The target was a putative gamma-glutamylcyclotransferase from a Deltaproteobacteria bacterium, possibly a single domain of the protein. Its binding site combined helical, strand and loop residues, presenting aliphatic and tyrosine side chains beside a cluster of charges.

Target sequence: MTGALFVYGTLMSEAVMRSLTGRGFPRRRATLLGYGCGVSDAGYPFITPRTGGHVEGLLVEGLDAESLRRLDRYEDEGRLYLRRSVEVLADGGRIACDTYVGNLAVLRPVATAG

Starting design, an 84-residue helical minibinder: MLEELEKKLEELKEERKALAKKVKKVDEDFGRRFYDGDEGAFIEFRDSEELTAKFPPFLRRKIYDFFIKYEVVLEEYKKAKAAQ

Structure prediction before any mutation:
């Protein structure tokens, strides 16, 4: 089973992805509509739903289950971030994937970007 | 430039020392290996759910970020040195 992930922060770095998962994955530019960016008080970026907003990032494809578990561990999925199904624009089409959305019940934002 | 990479490595040594104090408070054995630059320490941290679960989320992320940053700078340094 393989998955797809829209990334917008530290995971955009190929070096970060290889270090966390032990391998590389195909990547291409993508845009997530309906979300906006913010920064937590610890200095890490996050996104949340925002009408009229957009986030530029990368679509990462071919993720195996173990790689996703390692990424979930890095993102503290279920607490700091929540992995959610979304649709991104890539190569002129809409593609279903997951992304890490900030959990505002736990994260303390410093500022939000539109 | 080799000089700038050497400076970055020196700064990373100081960052490693400061971070290691916090890491040792959570797991002394891993913290010692982290401080010493043990080659297998990151692989163990990355691959062990038991070990990583011991750490608070933001300290856990600082450990990941340090290892990754260090690997990048070290690789750049090795390439620059070899080109001499």
């Amino acid at each position: 089973m393989t998955g797809a992930l829209f990334v917008y922060g530290t995971l955009m770095s190929e070096a970060v992805m290889r270090s966390l998962t032990g391998r590389g994955f195909p990547r291409r530019r993508a845009t997530l509509l309906g979300y906006g960016c913010g920064v937590s008080d610890a200095g890490y970026p996050f996104i949340t739903p925002r009408t009229g907003g957009h986030v530029e990032g990368l679509l990462v494809e071919g993720l195996d289950a173990e790689s996703l578990r390692r990424l979930d561990r890095y993102e503290d999925e279920g607490r700091l971030y929540l992995r959610r199904s979304v649709e991104v624009l890539a190569d002129g089409g809409r593609i279903a994937c997951d992304t890490y959305v900030g959990n505002l019940a736990v994260l303390r934002p410093v500022a939000t970007a539109g | 430039m080799l000089e700038e990479l050497e400076k970055k490595l020196e700064e990373l040594k100081e960052e490693r020392k400061a971070l290691a104090k916090k890491v040792k408070k959570v797991d002394e054995d891993f913290g010692r290996r982290f401080y010493d630059g043990d080659e297998g320490a990151f692989i163990e941290f990355r691959d062990s759910e038991e070990l990583t679960a011991k750490f608070p989320p933001f300290l856990r992320r600082k450990i990941y970020d340090f290892f990754i940053k260090y690997e990048v700078v070290l690789e750049e340094y090795k390439k620059a040195k070899a080109a001499q």

All structures and outcomes described here came from computational prediction, and binding was never measured. Substitutions were made in the binder, and each mutant was compared with the baseline, the best design up to that point.

## Positions 61 and 68

Arg61Trp with Ile68Met was predicted to bind more weakly than the starting design. Binder Arg61 had packed against target Tyr44 and Tyr74, hydrogen-bonded to the Tyr74 backbone and paired with Glu75, while Ile68 lay on target Val16 and Ser19. The mutant could not be placed reliably. Tryptophan cannot form a salt bridge, a plausible cost, although methionine may also have contributed.

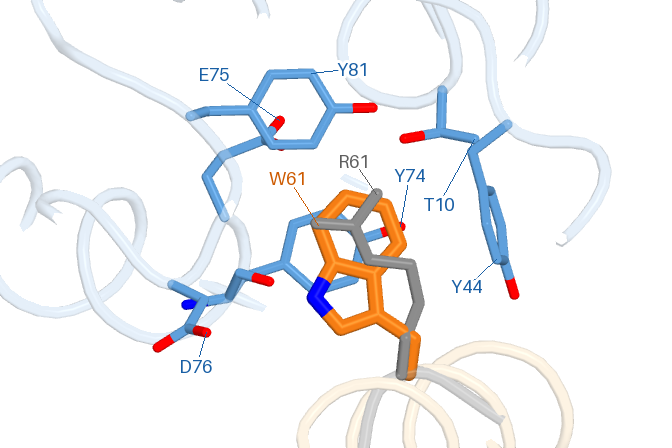
Arg61Trp overlaid on the baseline pose near target Tyr44, Tyr74 and Glu75, with the old side chain gray, the new one orange and target residues blue. In every panel, a dashed line is a polar contact in that particular model; the text counts only contacts that most of the models share.

## Positions 52 and 64

Thr52Ser with Tyr64Phe was computed to be favorable and became the baseline. In helix 5, Phe64 retained the tyrosine's packing on target Leu20 and Tyr74, suggesting that this nonpolar patch needed no hydroxyl. Ser52 gave up the threonine's contact with target Arg73. Meanwhile, binder Arg60 gained a hydrogen bond to the Arg73 backbone, and the backbone of binder Phe55 bonded to target Arg79.

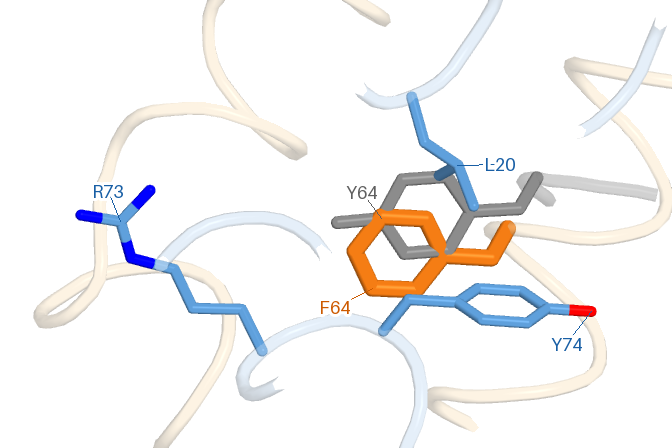
Tyr64Phe beside target Leu20, Arg73 and Tyr74.

## Positions 22 and 57

The mutant carrying Lys22Glu and Pro57Tyr was predicted to bind far more weakly. Binder Lys22, in helix 1, had made no lasting target contact, whereas Pro57, early in helix 5, had rested on target Arg79 and Leu80. No dependable pose emerged. A bulky ring in place of compact proline was the likelier cause, though the charge reversal was not tested separately.

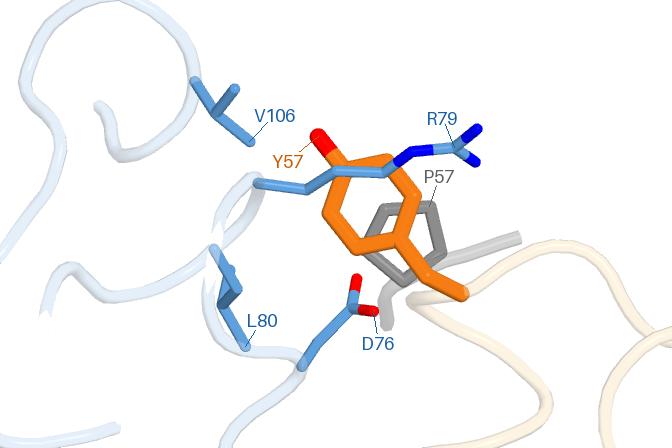
Pro57Tyr with target Asp76, Arg79, Leu80 and Val106.

## Position 72

On its own, Val72Ile was computed to be favorable, and it was carried forward. The valine in helix 5 had only grazed target Ala15, but isoleucine packed against both Ala15 and Val16, and binder Ile68 additionally reached target Tyr74. The extra carbon apparently improved the hydrophobic fit enough to outweigh a lost salt bridge between binder Asp47 and target Arg70.

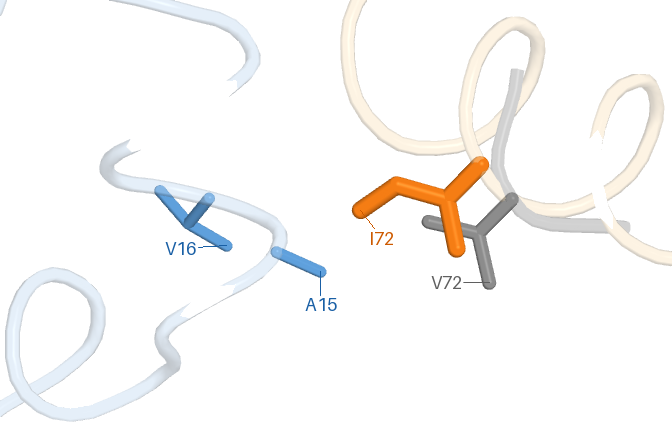
Val72Ile next to target Ala15 and Val16.

## Positions 49 and 60

Glu49Asp and Arg60Lys together left predicted binding essentially unchanged, and neither was adopted here. Asp49, in helix 4, formed a salt bridge with target Arg73, which the glutamate had scarcely reached. Lys60 preserved the arginine's salt bridge to target Asp76 and its hydrogen bond to the Arg73 backbone, suggesting that either cation could serve.

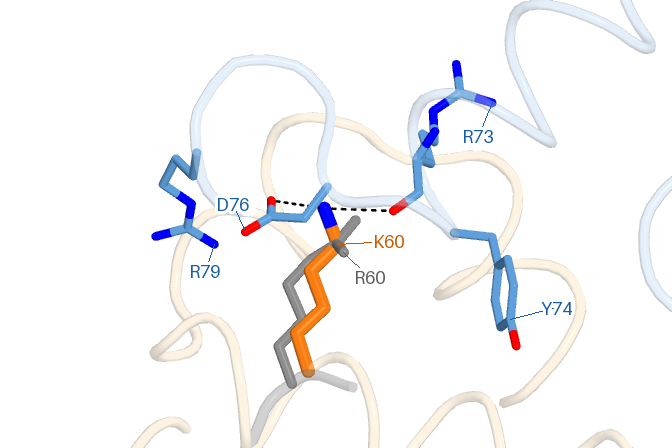
Arg60Lys among target Arg73, Tyr74, Asp76 and Arg79.

## Positions 55 and 65

Combining Phe55Met with Asp65Asn was computed to be unfavorable. Asn65, in helix 5, still hydrogen-bonded to target Tyr74, but the binder loop at position 55 lost its backbone bond to target Arg79. Phenylalanine may have held that loop in position, although removal of the aspartate's charge could also have mattered.

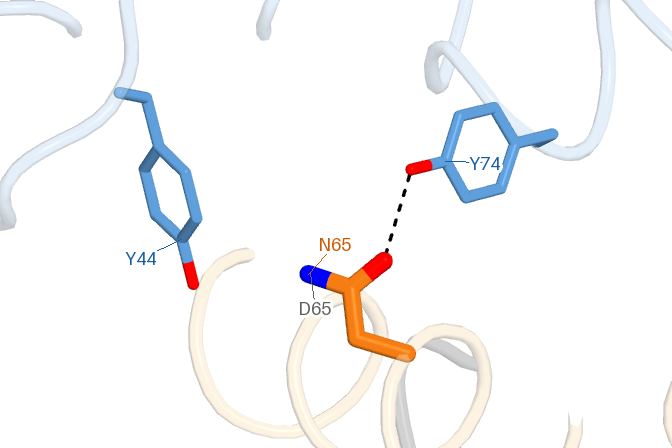
Asp65Asn near target Tyr44 and Tyr74.

## Positions 60 and 71

Much weaker binding was predicted for Arg60Gln with Glu71Leu. Neutral Gln60 lost both the salt bridge to target Asp76 and the hydrogen bond to the Arg73 backbone. Further along helix 5, Leu71 could not replace the glutamate's hydrogen bond to target Ser19. Polar attachments thus disappeared at both ends of the site, and either loss might have dominated.

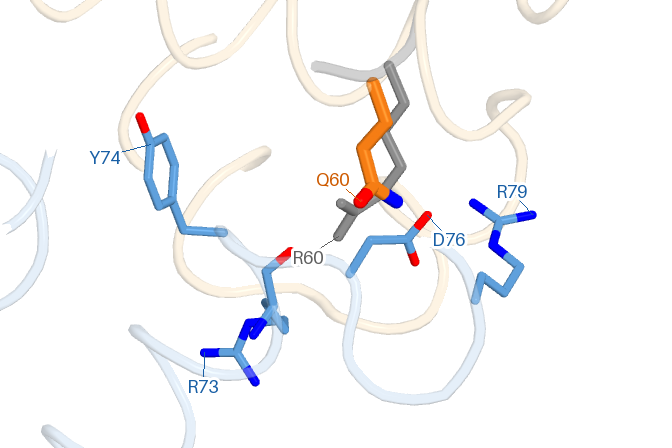
Arg60Gln with target Arg73, Asp76 and Arg79.

## Positions 33, 46 and 60

The mutant combining Arg33Met, Arg46Leu and Arg60Lys was predicted to bind more tightly and replaced the baseline. In helix 3, Arg46 had bonded to the backbone of target Ser19 but sat near the like-charged Arg70. Leucine instead packed on target Leu20 and Arg70, and binder Asp47 regained its salt bridge to Arg70. Lys60 kept the arginine's interactions, and Met33 stayed off the interface. Relief of repulsion at position 46 was an attractive explanation, though no mutant isolated it.

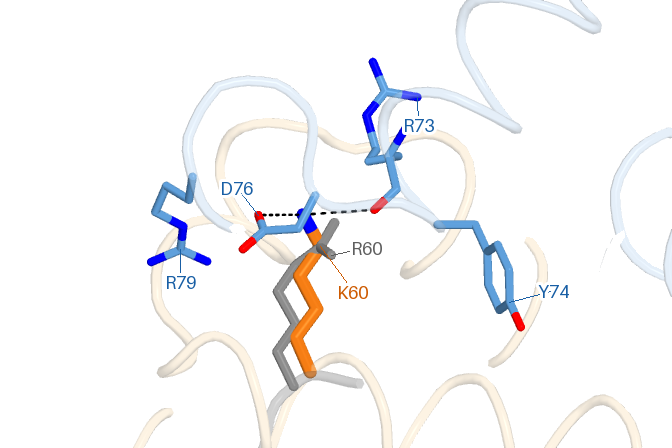
Arg60Lys alongside target Arg73, Asp76 and Arg79.

## Positions 55, 58 and 68

Phe55Trp, Phe58Ile and Ile68Tyr were together computed to be strongly unfavorable. Binder Phe55 had bonded through its backbone to target Arg79, Phe58 had covered target Ala42, Tyr44 and Leu80, and Ile68 had fitted among target Val16, Ser19, Leu20 and Tyr74. The mutant's position was left uncertain. Shrinking one hydrophobic anchor while enlarging another may have spoiled the fit of helix 5.

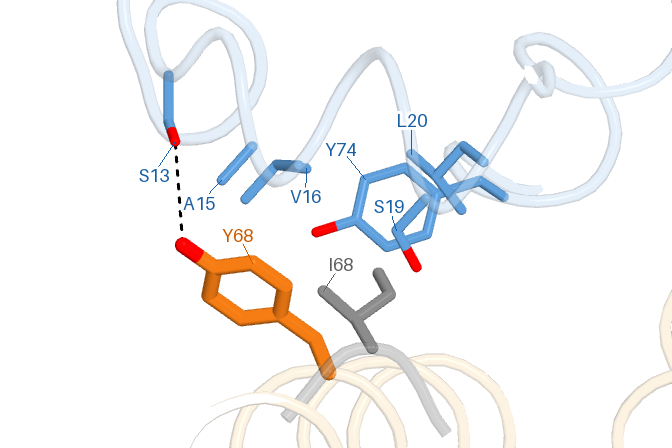
Ile68Tyr among target Val16, Ser19, Leu20 and Tyr74.

## Positions 49 and 57

With Glu49Val and Pro57Leu, the design was predicted to bind much more weakly. Val49, like the glutamate, only brushed target Arg73. Leu57 kept the proline's contact with target Arg79 but left Leu80 for Asp76 and Val106. Binder Lys60 also lost Arg73, and Phe64 lost Leu20, suggesting that a larger residue at position 57 displaced the helix.

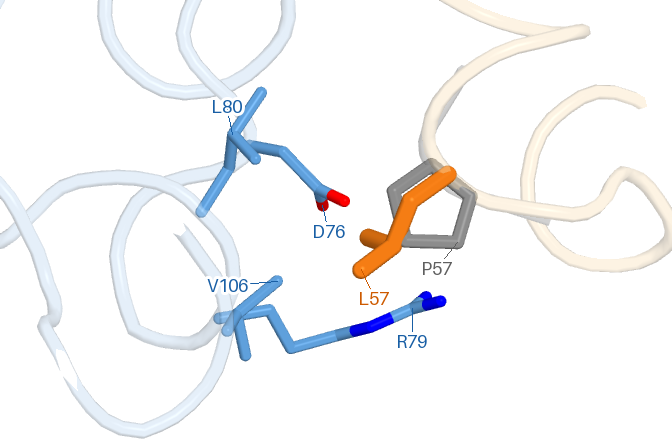
Pro57Leu near target Asp76, Arg79, Leu80 and Val106.

## Positions 47, 49 and 58

The combination of Asp47Gln, Glu49Met and Phe58Leu was computed to be highly unfavorable, with no credible binding pose. It removed the acid paired with target Arg70, another acid near target Arg73, and the ring lying on target Ala42, Tyr44 and Leu80. Reduced charge complementarity and poorer packing were both possible causes.

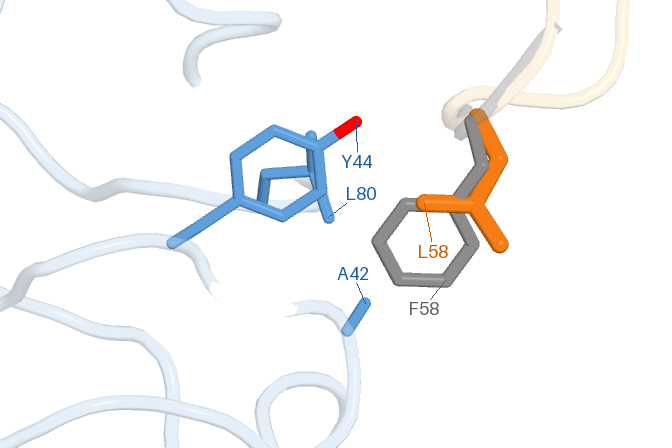
Phe58Leu superimposed on the baseline pose, with target Ala42, Tyr44 and Leu80.

## Positions 49 and 56

Glu49Arg with Pro56Leu was predicted to bind far more weakly. Arg49 lost the glutamate's marginal contact with target Arg73, while Leu56, in the loop, remained at the fringe of target Arg79. Binder Leu46 lost its hold on target Leu20, Arg70 and Arg73. Repulsion from the new arginine or a loosened loop might have shifted helix 3.

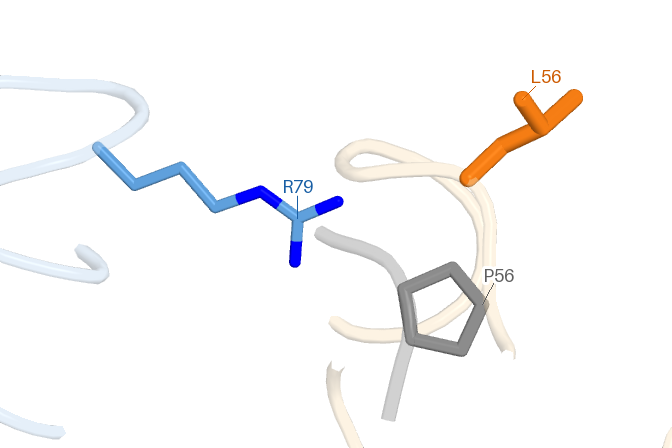
Pro56Leu beside target Arg79.

## Positions 45 and 61

Pairing Phe45Tyr with Arg61Pro was computed to be severely unfavorable, and the complex could not be modelled with confidence. Phe45, in helix 3, had been peripheral to target Arg73. Proline removed Arg61's packing on target Tyr44 and Tyr74 and its salt bridge with Glu75, and, lacking a backbone NH, may have distorted helix 5.

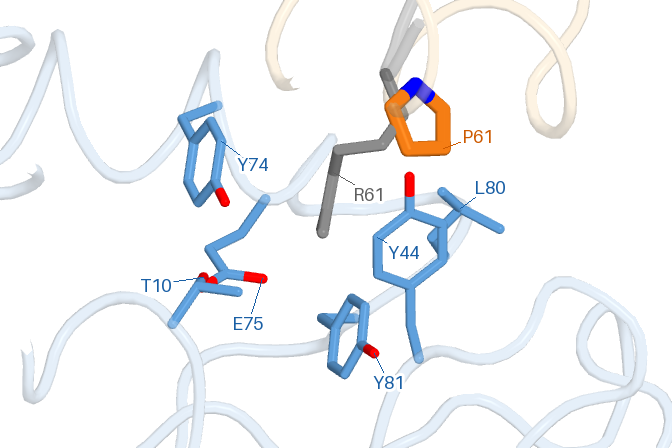
Arg61Pro near target Tyr44, Tyr74 and Glu75.

## Positions 46 and 61

Leu46Tyr together with Arg61Leu was predicted to bind much more weakly, leaving no well-defined pose. Tyrosine may have been too large for the leucine's place against target Leu20 and Arg70. Leu61 suited a helix and could in principle pack on the target's tyrosines, but offered no charge to Glu75.

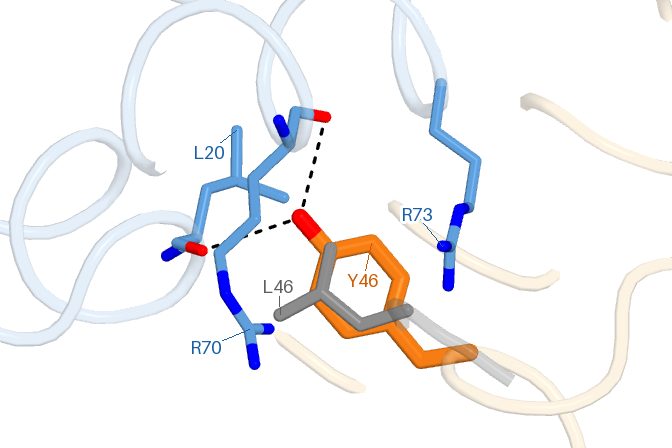
Leu46Tyr with target Leu20, Arg70 and Arg73.

## Positions 45 and 61 revisited

Phe45Tyr, this time with Arg61Asn, was computed to be strongly unfavorable, and the pose was again unresolved. Asparagine, though polar, lacked the arginine's length for packing on target Tyr44 and Tyr74 and its charge for Glu75. The pattern across mutants implicated Arg61, although it was never replaced alone and Tyr45 may have carried its own cost.

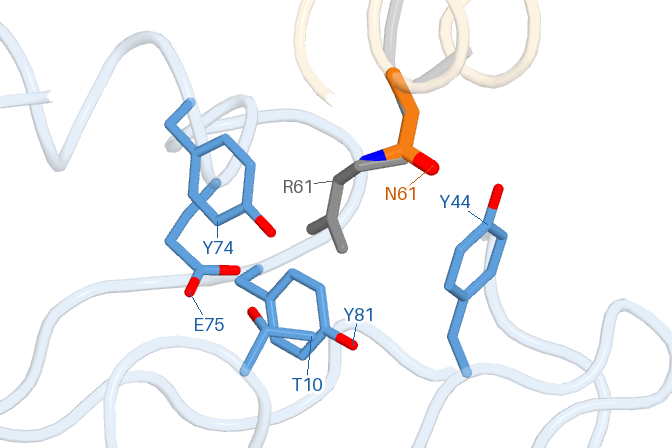
Arg61Asn placed on the baseline pose, with target Tyr44, Tyr74 and Glu75.

## Positions 42 and 53

Tighter binding was predicted for Phe42Tyr with Ala53Ser, and both were retained. In helix 3, Phe42 had simply packed on target Ser19, whereas tyrosine hydrogen-bonded to its side chain and backbone. Ser53, like the alanine, made only glancing contact with target Arg79, so the new tyrosine hydroxyl was the more probable source of the gain.

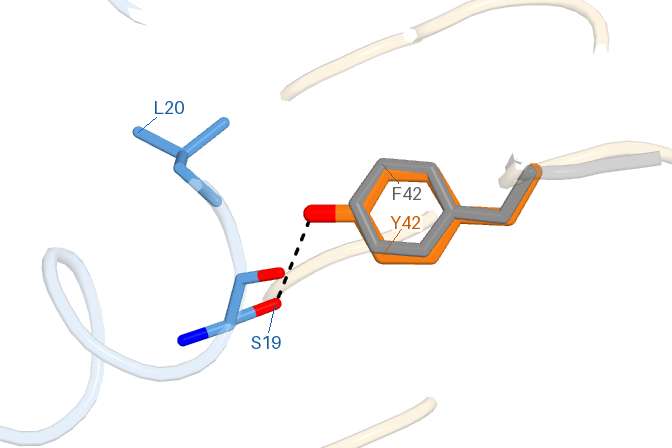
Phe42Tyr beside target Ser19 and Leu20.

## The resulting design

This last mutant was the best overall, with a confidently modelled interface and much tighter predicted binding than the starting design. It carried Arg33Met, Phe42Tyr, Arg46Leu, Thr52Ser, Ala53Ser, Arg60Lys, Tyr64Phe and Val72Ile.

Final sequence: MLEELEKKLEELKEERKALAKKVKKVDEDFGRMFYDGDEGAYIEFLDSEELSSKFPPFLKRKIFDFFIKYEIVLEEYKKAKAAQ

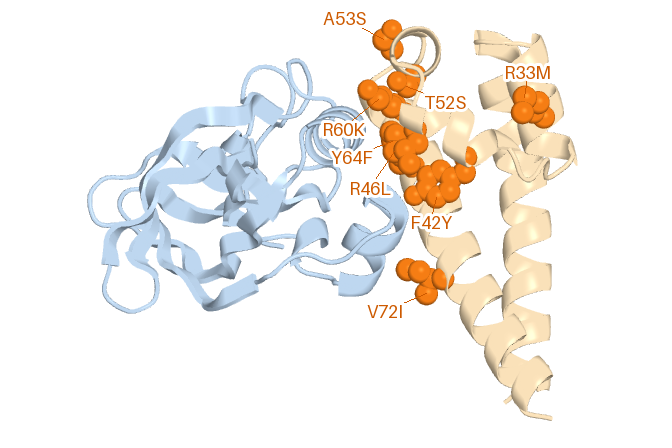
The final complex, with the target pale blue, the binder pale orange and side chains differing from the starting design as orange spheres.

The predictions favored a closely fitted hydrophobic face on binder helix 5. Compact Pro57 lay against target Arg79 and Leu80, Phe58 covered Ala42, Tyr44 and Leu80, and Phe64, Ile68 and Ile72 followed the surface from Tyr74 and Leu20 to Val16 and Ala15. Only the benefit of Ile72 was established by a single substitution.

Around this face, the favored designs matched the target's polar groups. They placed Arg61 against target Glu75, lysine or arginine at position 60 against Asp76, acids at positions 47 and 49 near Arg70 and Arg73, and Tyr42 and Glu71 as hydrogen-bonding partners for Ser19. Leucine suited position 46, beside target Leu20 and Arg70.

With the caveat that these changes were tested in combinations, the predictions argued against replacing Arg61, neutralizing position 60, enlarging Pro57, removing the ring of Phe58, putting tyrosine at position 46 or 68, or bringing positive charge toward target Arg70 and Arg73.